Minibinder substitutions against a DUF2249 domain

A phenylalanine on one of the target's helices, directly after an arginine, is the landmark of this binding site. From there the surface runs along a stretch of alanine and glycine to a strand bearing aromatic side chains. The target is a DUF2249 domain-containing protein from Pseudomonadota, possibly just one domain of it, and the binder is a helical miniprotein of 76 residues. The structures and binding effects described here may be plausible, but all are computed rather than measured.

Target sequence: MPHDCSAPMSPGRTYVFDARGVDRRFRHAAIFGALHTLLPGESMRFCNDHDPIPLLNEIDDVFGERVNVVYHRRSVGDVVIDFRLRS

Starting binder: MSKKEKKDLIKILLQVFRFGQNNLDKLIKFLEKEKDSVSDSDERRIFRAAVRFVKEAKKSGKKFTEEEFKKFLEKQ

A model of the two together, with the target as the first chain:
């Protein structure tokens, strides 16, 4: 059965970014481009097939505590993370 | 550029367009940066078209759908 990006709703608007099957050449730039458009209280629901440790480190470097990270699913082939902009 | 490569690029741009609809200035900034950074002429053409589309949406105040954006890019 195909995975979906569903998870419980968070406060504020949540926008899905599905990174699975997207050309790696543009994934990084698109993720950060989308993150920079968020308003306080909004979230990106990031869907991926693996645990994106390098991306998480970079998000922490750029945003620090301004972005709250919550895993909804963290298993092989099924990773769903909310990046919520606090400020 | 291959048909698959174009489809994949448009898919990425649609996802960013969805986010950027509440902040067109930031969306334009992203698209301009990527347009200037890509070396492939076909890819640059697509980013340039995306910039034009979003700038027109901002200037006119007209709300465009994701499907309108997608079809516009597919013609480029």
């Amino acid at each position: 059965m195909p995975h979906d990006c569903s998870a419980p709703m968070s406060p504020g608007r949540t926008y899905v970014f599905d990174a699975r099957g997207v050309d790696r050449r543009f994934r990084h730039a698109a993720i950060f481009g989308a993150l920079h458009t968020l308003l306080p209280g909004e979230s990106m629901r990031f869907c991926n097939d693996h645990d994106p440790i390098p991306l998480l480190n970079e998000i922490d470097d750029v945003f620090g505590e301004r972005v709250n990270v919550v895993y909804h699913r963290r298993s092989v082939g099924d990773v769903v993370i909310d990046f919520r902009l606090r400020s | 550029m291959s048909k698959k490569e174009k489809k994949d690029l448009i898919k990425i741009l649609l996802q960013v367009f969805r986010f950027g609809q509440n902040n067109l200035d930031k969306l334009i900034k992203f698209l301009e940066k990527e347009k200037d950074s890509v070396s492939d002429s076909d890819e640059r053409r697509i980013f340039r078209a995306a910039v034009r589309f979003v700038k027109e949406a901002k200037k006119s105040g007209k709300k465009f759908t994701e499907e309108e954006f997608k079809k516009f890019l597919e013609k480029q």

At the start, binder helix 1 reaches from the target's Phe26 to the strand carrying Tyr15 and Phe17. Helix 2 lies against the target helix between Ala29 and Thr37, and helix 3 meets the target's Arg25 and Phe26. Every substitution is in the binder. Each mutant is made from, and compared with, the template, meaning the best design so far.

1. Lys11→Glu reverses the charge of a helix 1 residue that has no lasting contact with the target. The mutant ranks about level with the template, which is kept. The glutamate finds no partner either, and binder Asn22 loses its hydrogen bond to target Glu42. The charge at position 11 seems to matter little here.

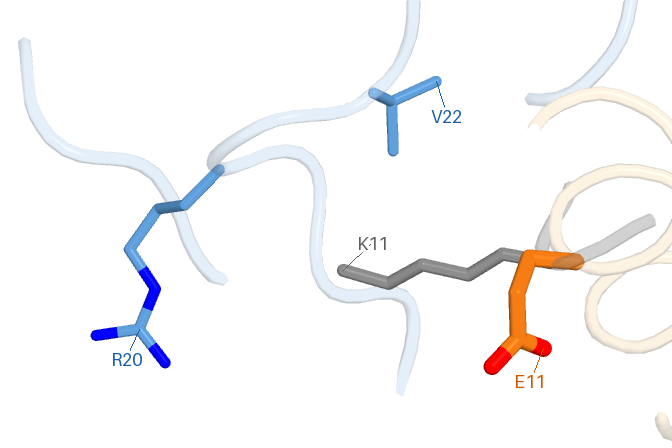
Lys11→Glu, with the old side chain in gray, the new one in orange, and target Arg20 and Val22 in blue. The close-ups each come from a single predicted structure, whose polar contacts are dashed; a bond that most other predictions lack is treated as absent in the text.

2. Arg18→His replaces a helix 1 arginine that hydrogen-bonds to the backbone of target Val16. Computed binding is essentially unchanged, and the template stays. The histidine rests against target Tyr15 instead, so a ring contact may be making up for the lost hydrogen bond.

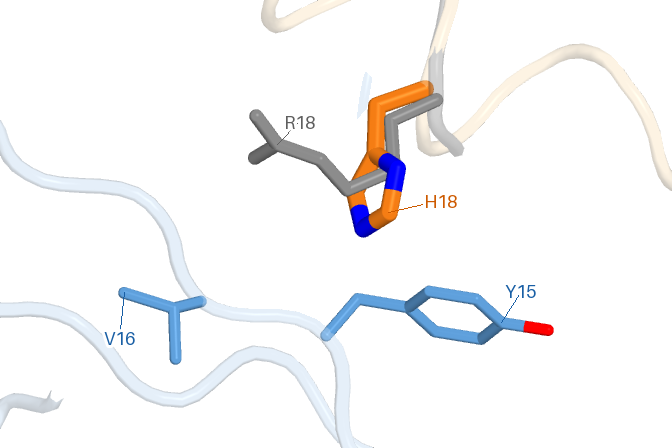
Arg18→His beside target Tyr15 and Val16.

3. Lys11→Phe puts an aromatic ring in place of the unengaged lysine on helix 1. The ranking hardly moves, and the substitution is not adopted. The ring lies against target Val22, while binder Asn23 loses contact with target Thr37. An added hydrophobic contact does not necessarily bring a net gain.

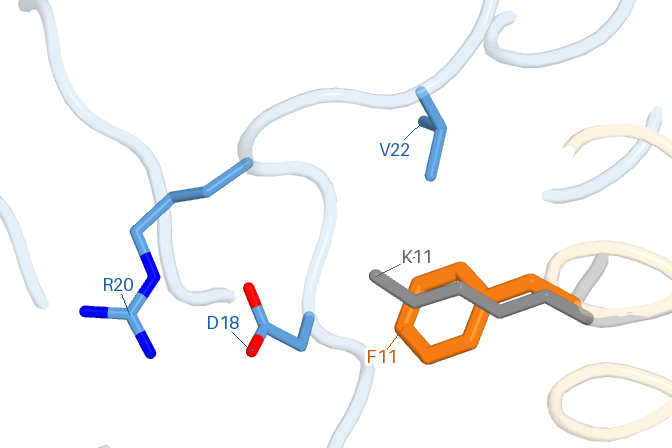
Lys11→Phe with target Asp18, Arg20 and Val22.

4. Glu34→Val changes a helix 2 residue that only grazes target Ala29. This mutant ranks lower and is dropped. The valine has no stable contact, binder Lys11 gains a hydrogen bond to the backbone of target Arg20, and binder Asn23 leaves target Thr37. These shifts do not clearly explain the result, though valine's low helix propensity may contribute.

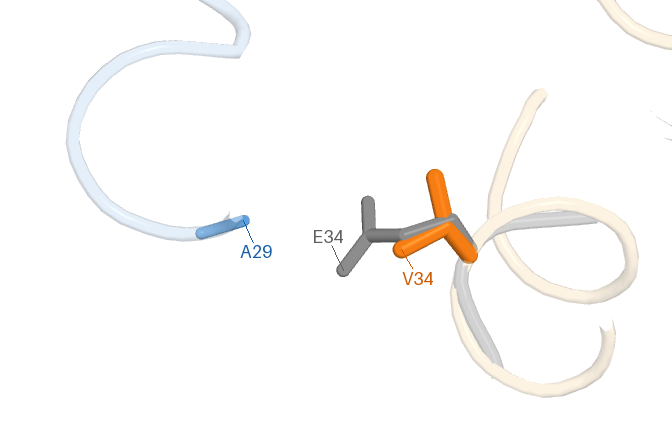
Glu34→Val near target Ala29.

5. Leu9→Met alters a helix 1 side chain that sits against target Phe26. Computed binding holds steady, so leucine remains. Methionine only brushes the ring, which suggests that this particular contact can loosen at little cost.

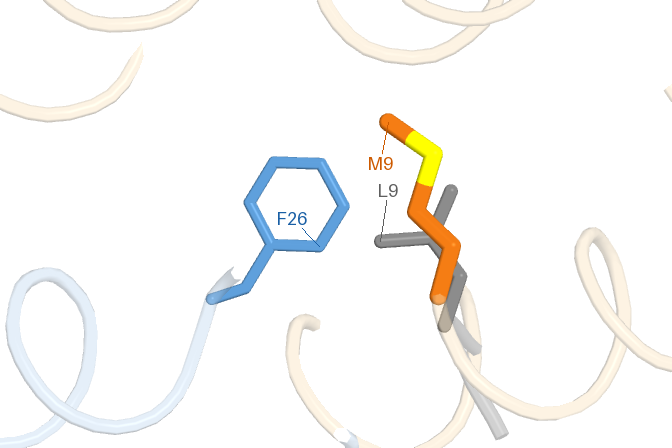
Leu9→Met next to target Phe26.

6. Phe19→Ile shrinks a helix 1 residue that contacts the target's Tyr15, Val16, Phe17, Ala34, Leu38 and Met44. Computed binding goes up sharply, and the mutant becomes the template. Isoleucine keeps these partners except Val16 and Leu38. At the other end of the helix, binder Glu5 now forms a salt bridge with target Arg25 and lies against Phe26, although it also nears the like-charged Asp23. Some contacts go, including that of binder Ile12 with target Phe26 and hydrogen bonds from binder Asn22 and Lys26. The smaller side chain probably fits better between the target's strand and helix, letting helix 1 settle along its length.

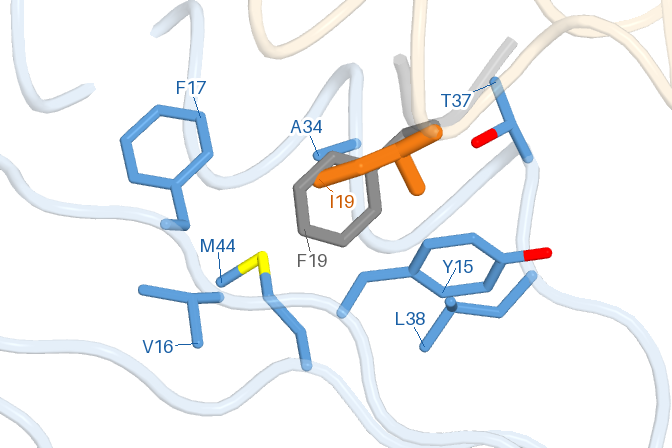
Phe19→Ile among target Tyr15, Val16, Phe17, Ala34, Thr37, Leu38 and Met44.

7. Glu5→Ala trims the glutamate that pairs with target Arg25, leans on Phe26 and sits near Asp23. The mutant ranks far lower and is discarded. Alanine scarcely reaches Phe26, and binder Asp8 loses its hydrogen bond to the backbone of target Asp23. The salt bridge and ring contact appear to outweigh any repulsion from that aspartate.

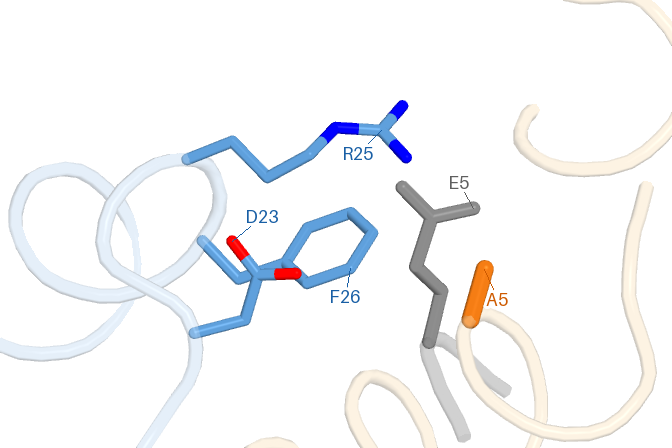
Glu5→Ala with target Asp23, Arg25 and Phe26.

8. Gln15→Arg lengthens and charges a helix 1 residue that touches target Phe17 and hydrogen-bonds to the backbone of Asp18. Computed binding goes down steeply, so glutamine stays. Arginine preserves both interactions and adds target Val22, while binder Ile12 and Phe47 pick up target Phe26. However, binder Glu5 loses its hold on target Arg25 and Phe26. The bulkier residue may shift the helix, spoiling interactions several turns away.

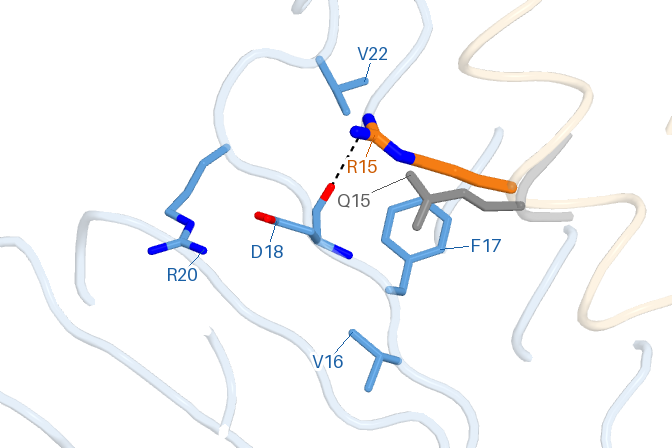
Gln15→Arg with target Val16, Phe17, Asp18, Arg20 and Val22.

9. Glu43→His replaces the helix 3 glutamate that forms a salt bridge with target Arg25 and contacts Phe26. The result ranks far below the template and is set aside. Histidine still meets Phe26 but makes no salt bridge. Binder Glu5 also slips off target Phe26, and binder Asp8 off target Val22. Negative charge facing Arg25 is probably what position 43 contributes.

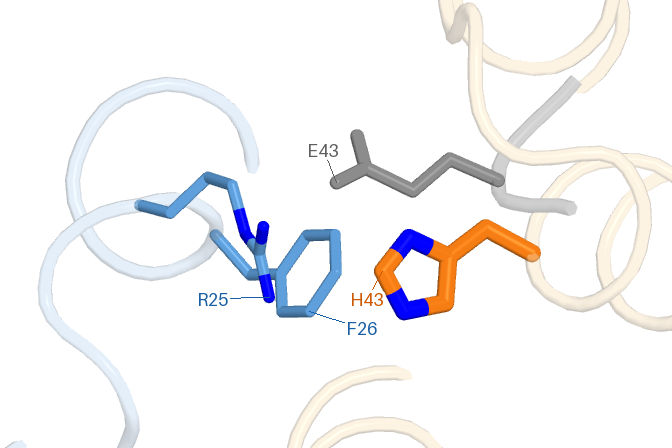
Glu43→His facing target Arg25 and Phe26.

10. Val16→Ile adds a carbon to a helix 1 residue resting on target Ala30. Computed binding goes down, and valine is retained. Isoleucine reaches target Phe17 and Gly33 as well as Ala30, while binder Phe30 trades target Ala30 for Phe32. The extra bulk may crowd a spot where the helices already approach closely.

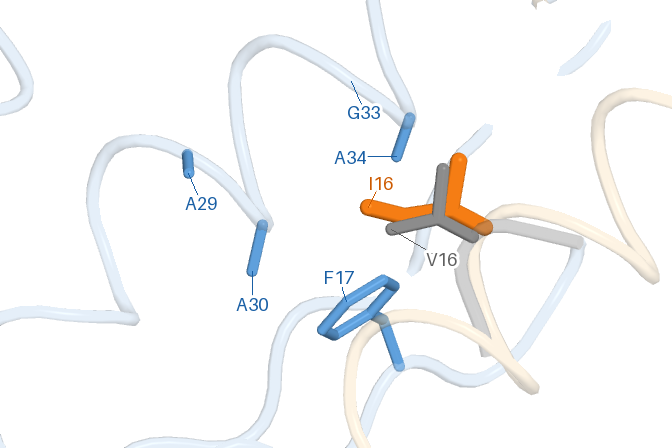
Val16→Ile with target Phe17, Ala29, Ala30, Gly33 and Ala34.

11. Asp8→Tyr changes a helix 1 aspartate that nestles against target Val22, Asp23 and Phe26, hydrogen-bonding to the Asp23 backbone despite their like charges. The mutant ranks much lower and is not kept. Tyrosine makes only a glancing contact with target Gly21, and binder Glu5 parts from target Arg25 and Phe26. New contacts elsewhere, including binder Ile12 and Val38 with target Phe26, do not compensate. The ring is probably too large to sit against this target loop.

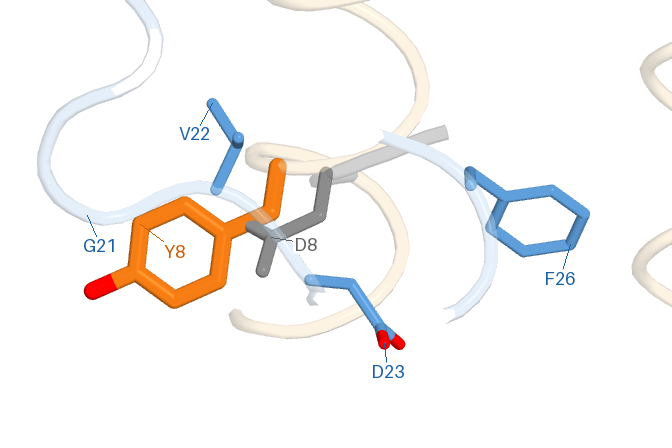
Asp8→Tyr with target Gly21, Val22, Asp23 and Phe26.

12. Glu5→Tyr gives an aromatic side chain to the position that engages target Arg25 and Phe26. There is a large fall in computed binding, and the template is unchanged. Tyrosine touches Phe26 and hydrogen-bonds to Arg25, but binder Asp8 loses its backbone hydrogen bond and its own contact with target Phe26. Taken with the alanine mutant, this suggests that a neutral residue, small or large, is a poor stand-in for the carboxylate.

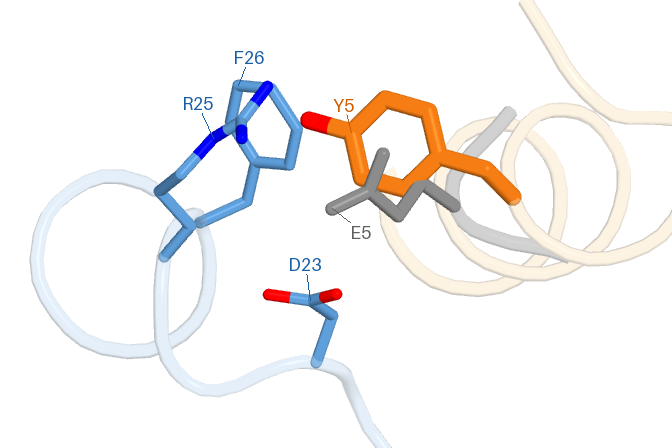
Glu5→Tyr with target Asp23, Arg25 and Phe26.

13. Arg18→His recurs, now on the template carrying Ile19, where the arginine still hydrogen-bonds to the backbone of target Val16. The mutant ranks higher and takes over as the template. Histidine only skims target Tyr15, so the contacts do not account for the gain. Since the same substitution is neutral in mutant 2, its value seems to depend on the neighboring residue at position 19.

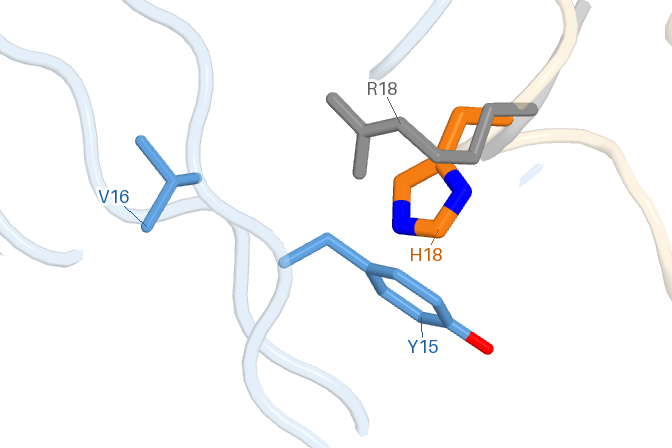
Arg18→His shown with target Tyr15 and Val16.

14. Lys4→Phe replaces a lysine near the start of helix 1 that lightly touches target Gly21 and Asp23. Computed binding goes down, and lysine stays. The new ring lies on target Phe26, while binder Glu5 loses both that contact and its salt bridge with target Arg25. Binder Ile12, His18 and Lys26 gain contacts, but these apparently do not repay the disengagement of Glu5.

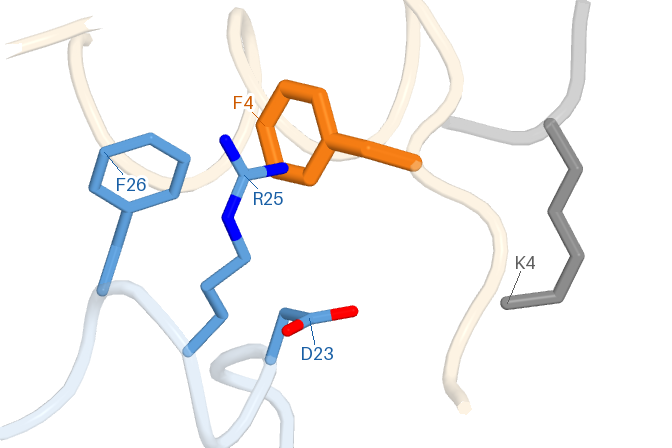
Lys4→Phe with target Asp23, Arg25 and Phe26, the old binder superimposed on the new pose.

15. Ile12→Val removes a carbon from a helix 1 residue lodged against target Phe17, Val22 and Ala30. This design ranks higher and is carried forward as the template. Valine keeps the same partners, and binder His18 now sits properly against target Tyr15. A little less bulk may let the helix lie closer to the target.

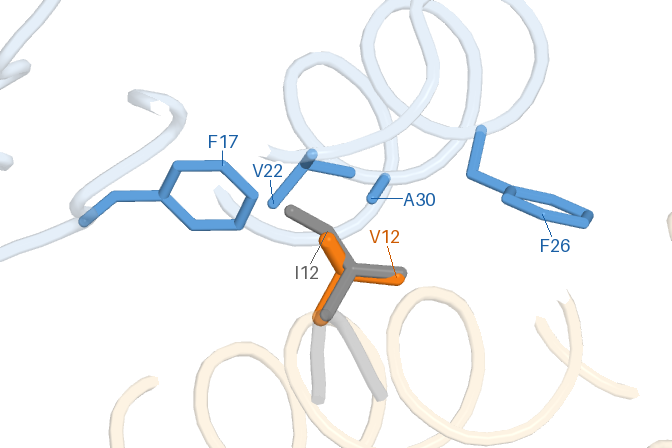
Ile12→Val among target Phe17, Val22, Phe26 and Ala30.

16. Leu27→Lys puts a charge at a helix 2 position in marginal contact with target Thr37. Computed binding goes down heavily, and the substitution is dropped. Lysine makes fuller contact with Thr37, but binder Val16, His18 and Phe30 lose target Ala34, Tyr15 and Ala30, respectively. The leucine may help hold the binder's helices together, a role poorly suited to a charged side chain.

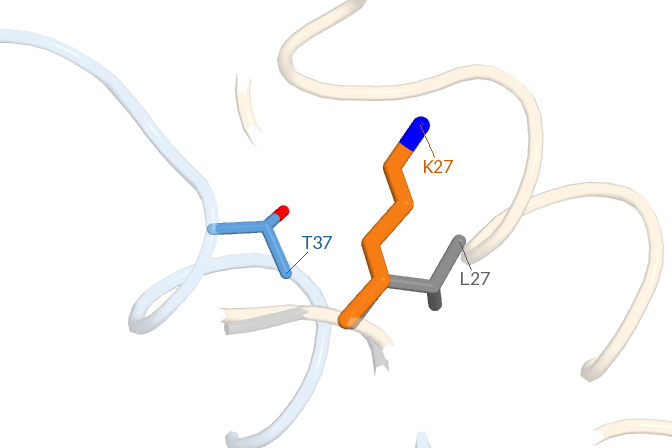
Leu27→Lys beside target Thr37.

17. Lys4→Gln neutralizes the lysine, which in the current template hydrogen-bonds to the backbone of target Gly21. The mutant ranks far lower, leaving the template in place. Glutamine has no lasting target contact and, despite some new contacts elsewhere, binder Glu5 again comes away from target Arg25 and Phe26. Both replacements of Lys4 share that loss, suggesting that the lysine helps position this end of the helix.

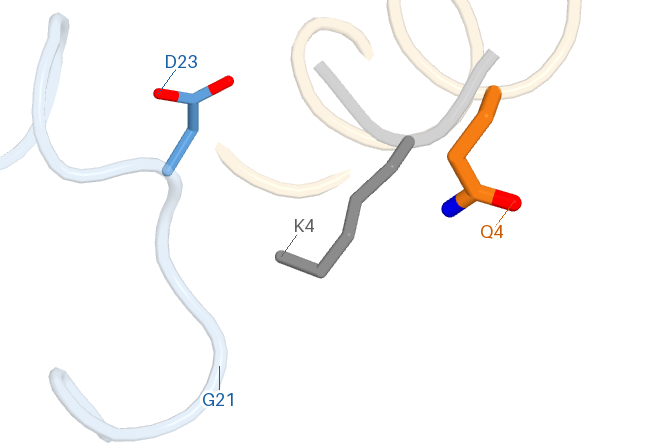
Lys4→Gln near target Gly21 and Asp23.

The best design overall is mutant 15, which carries Ile12→Val + Arg18→His + Phe19→Ile. It ranks far higher than the starting binder, and its interface is predicted with confidence.

Final binder: MSKKEKKDLIKVLLQVFHIGQNNLDKLIKFLEKEKDSVSDSDERRIFRAAVRFVKEAKKSGKKFTEEEFKKFLEKQ

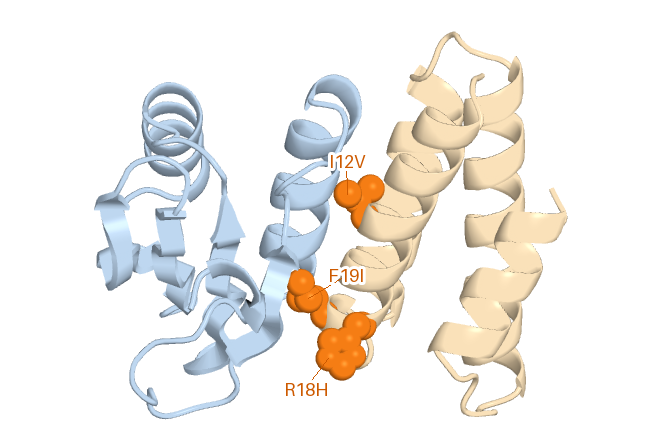
The whole final complex, with the target in pale blue, the binder in pale orange and the side chains that differ from the start as orange spheres.

Against this target, the predictions favor a helix with compact hydrophobic side chains along its middle and far end. Binder Val12 and Val16 cover the surface formed by target Phe17, Val22, Ala30 and Ala34, and binder Ile19 fits against target Tyr15, Phe17, Ala34 and Met44. At each of these positions, the smaller of the residues compared ranks higher. Alongside them, glutamine is preferred to arginine at binder position 15, and histidine is preferred at 18 once Ile19 is present. On helix 2, Phe30 covers the target's alanine and glycine patch, although no mutant tests it.

Around target Arg25 and Phe26, the predictions favor charged residues: glutamates at binder positions 5 and 43 for salt bridges, with Asp8 and Lys4 hydrogen-bonding to the backbone of the adjacent target loop. Binder positions 9 and 11 tolerate the substitutions tried on the starting design. The changes to avoid are removing those charges, adding bulk along the contact face of helix 1, and placing lysine at 27 or valine at 34. Extra contacts alone are a poor guide, since several mutants gain them while losing the Glu5 salt bridge, and their computed binding goes down.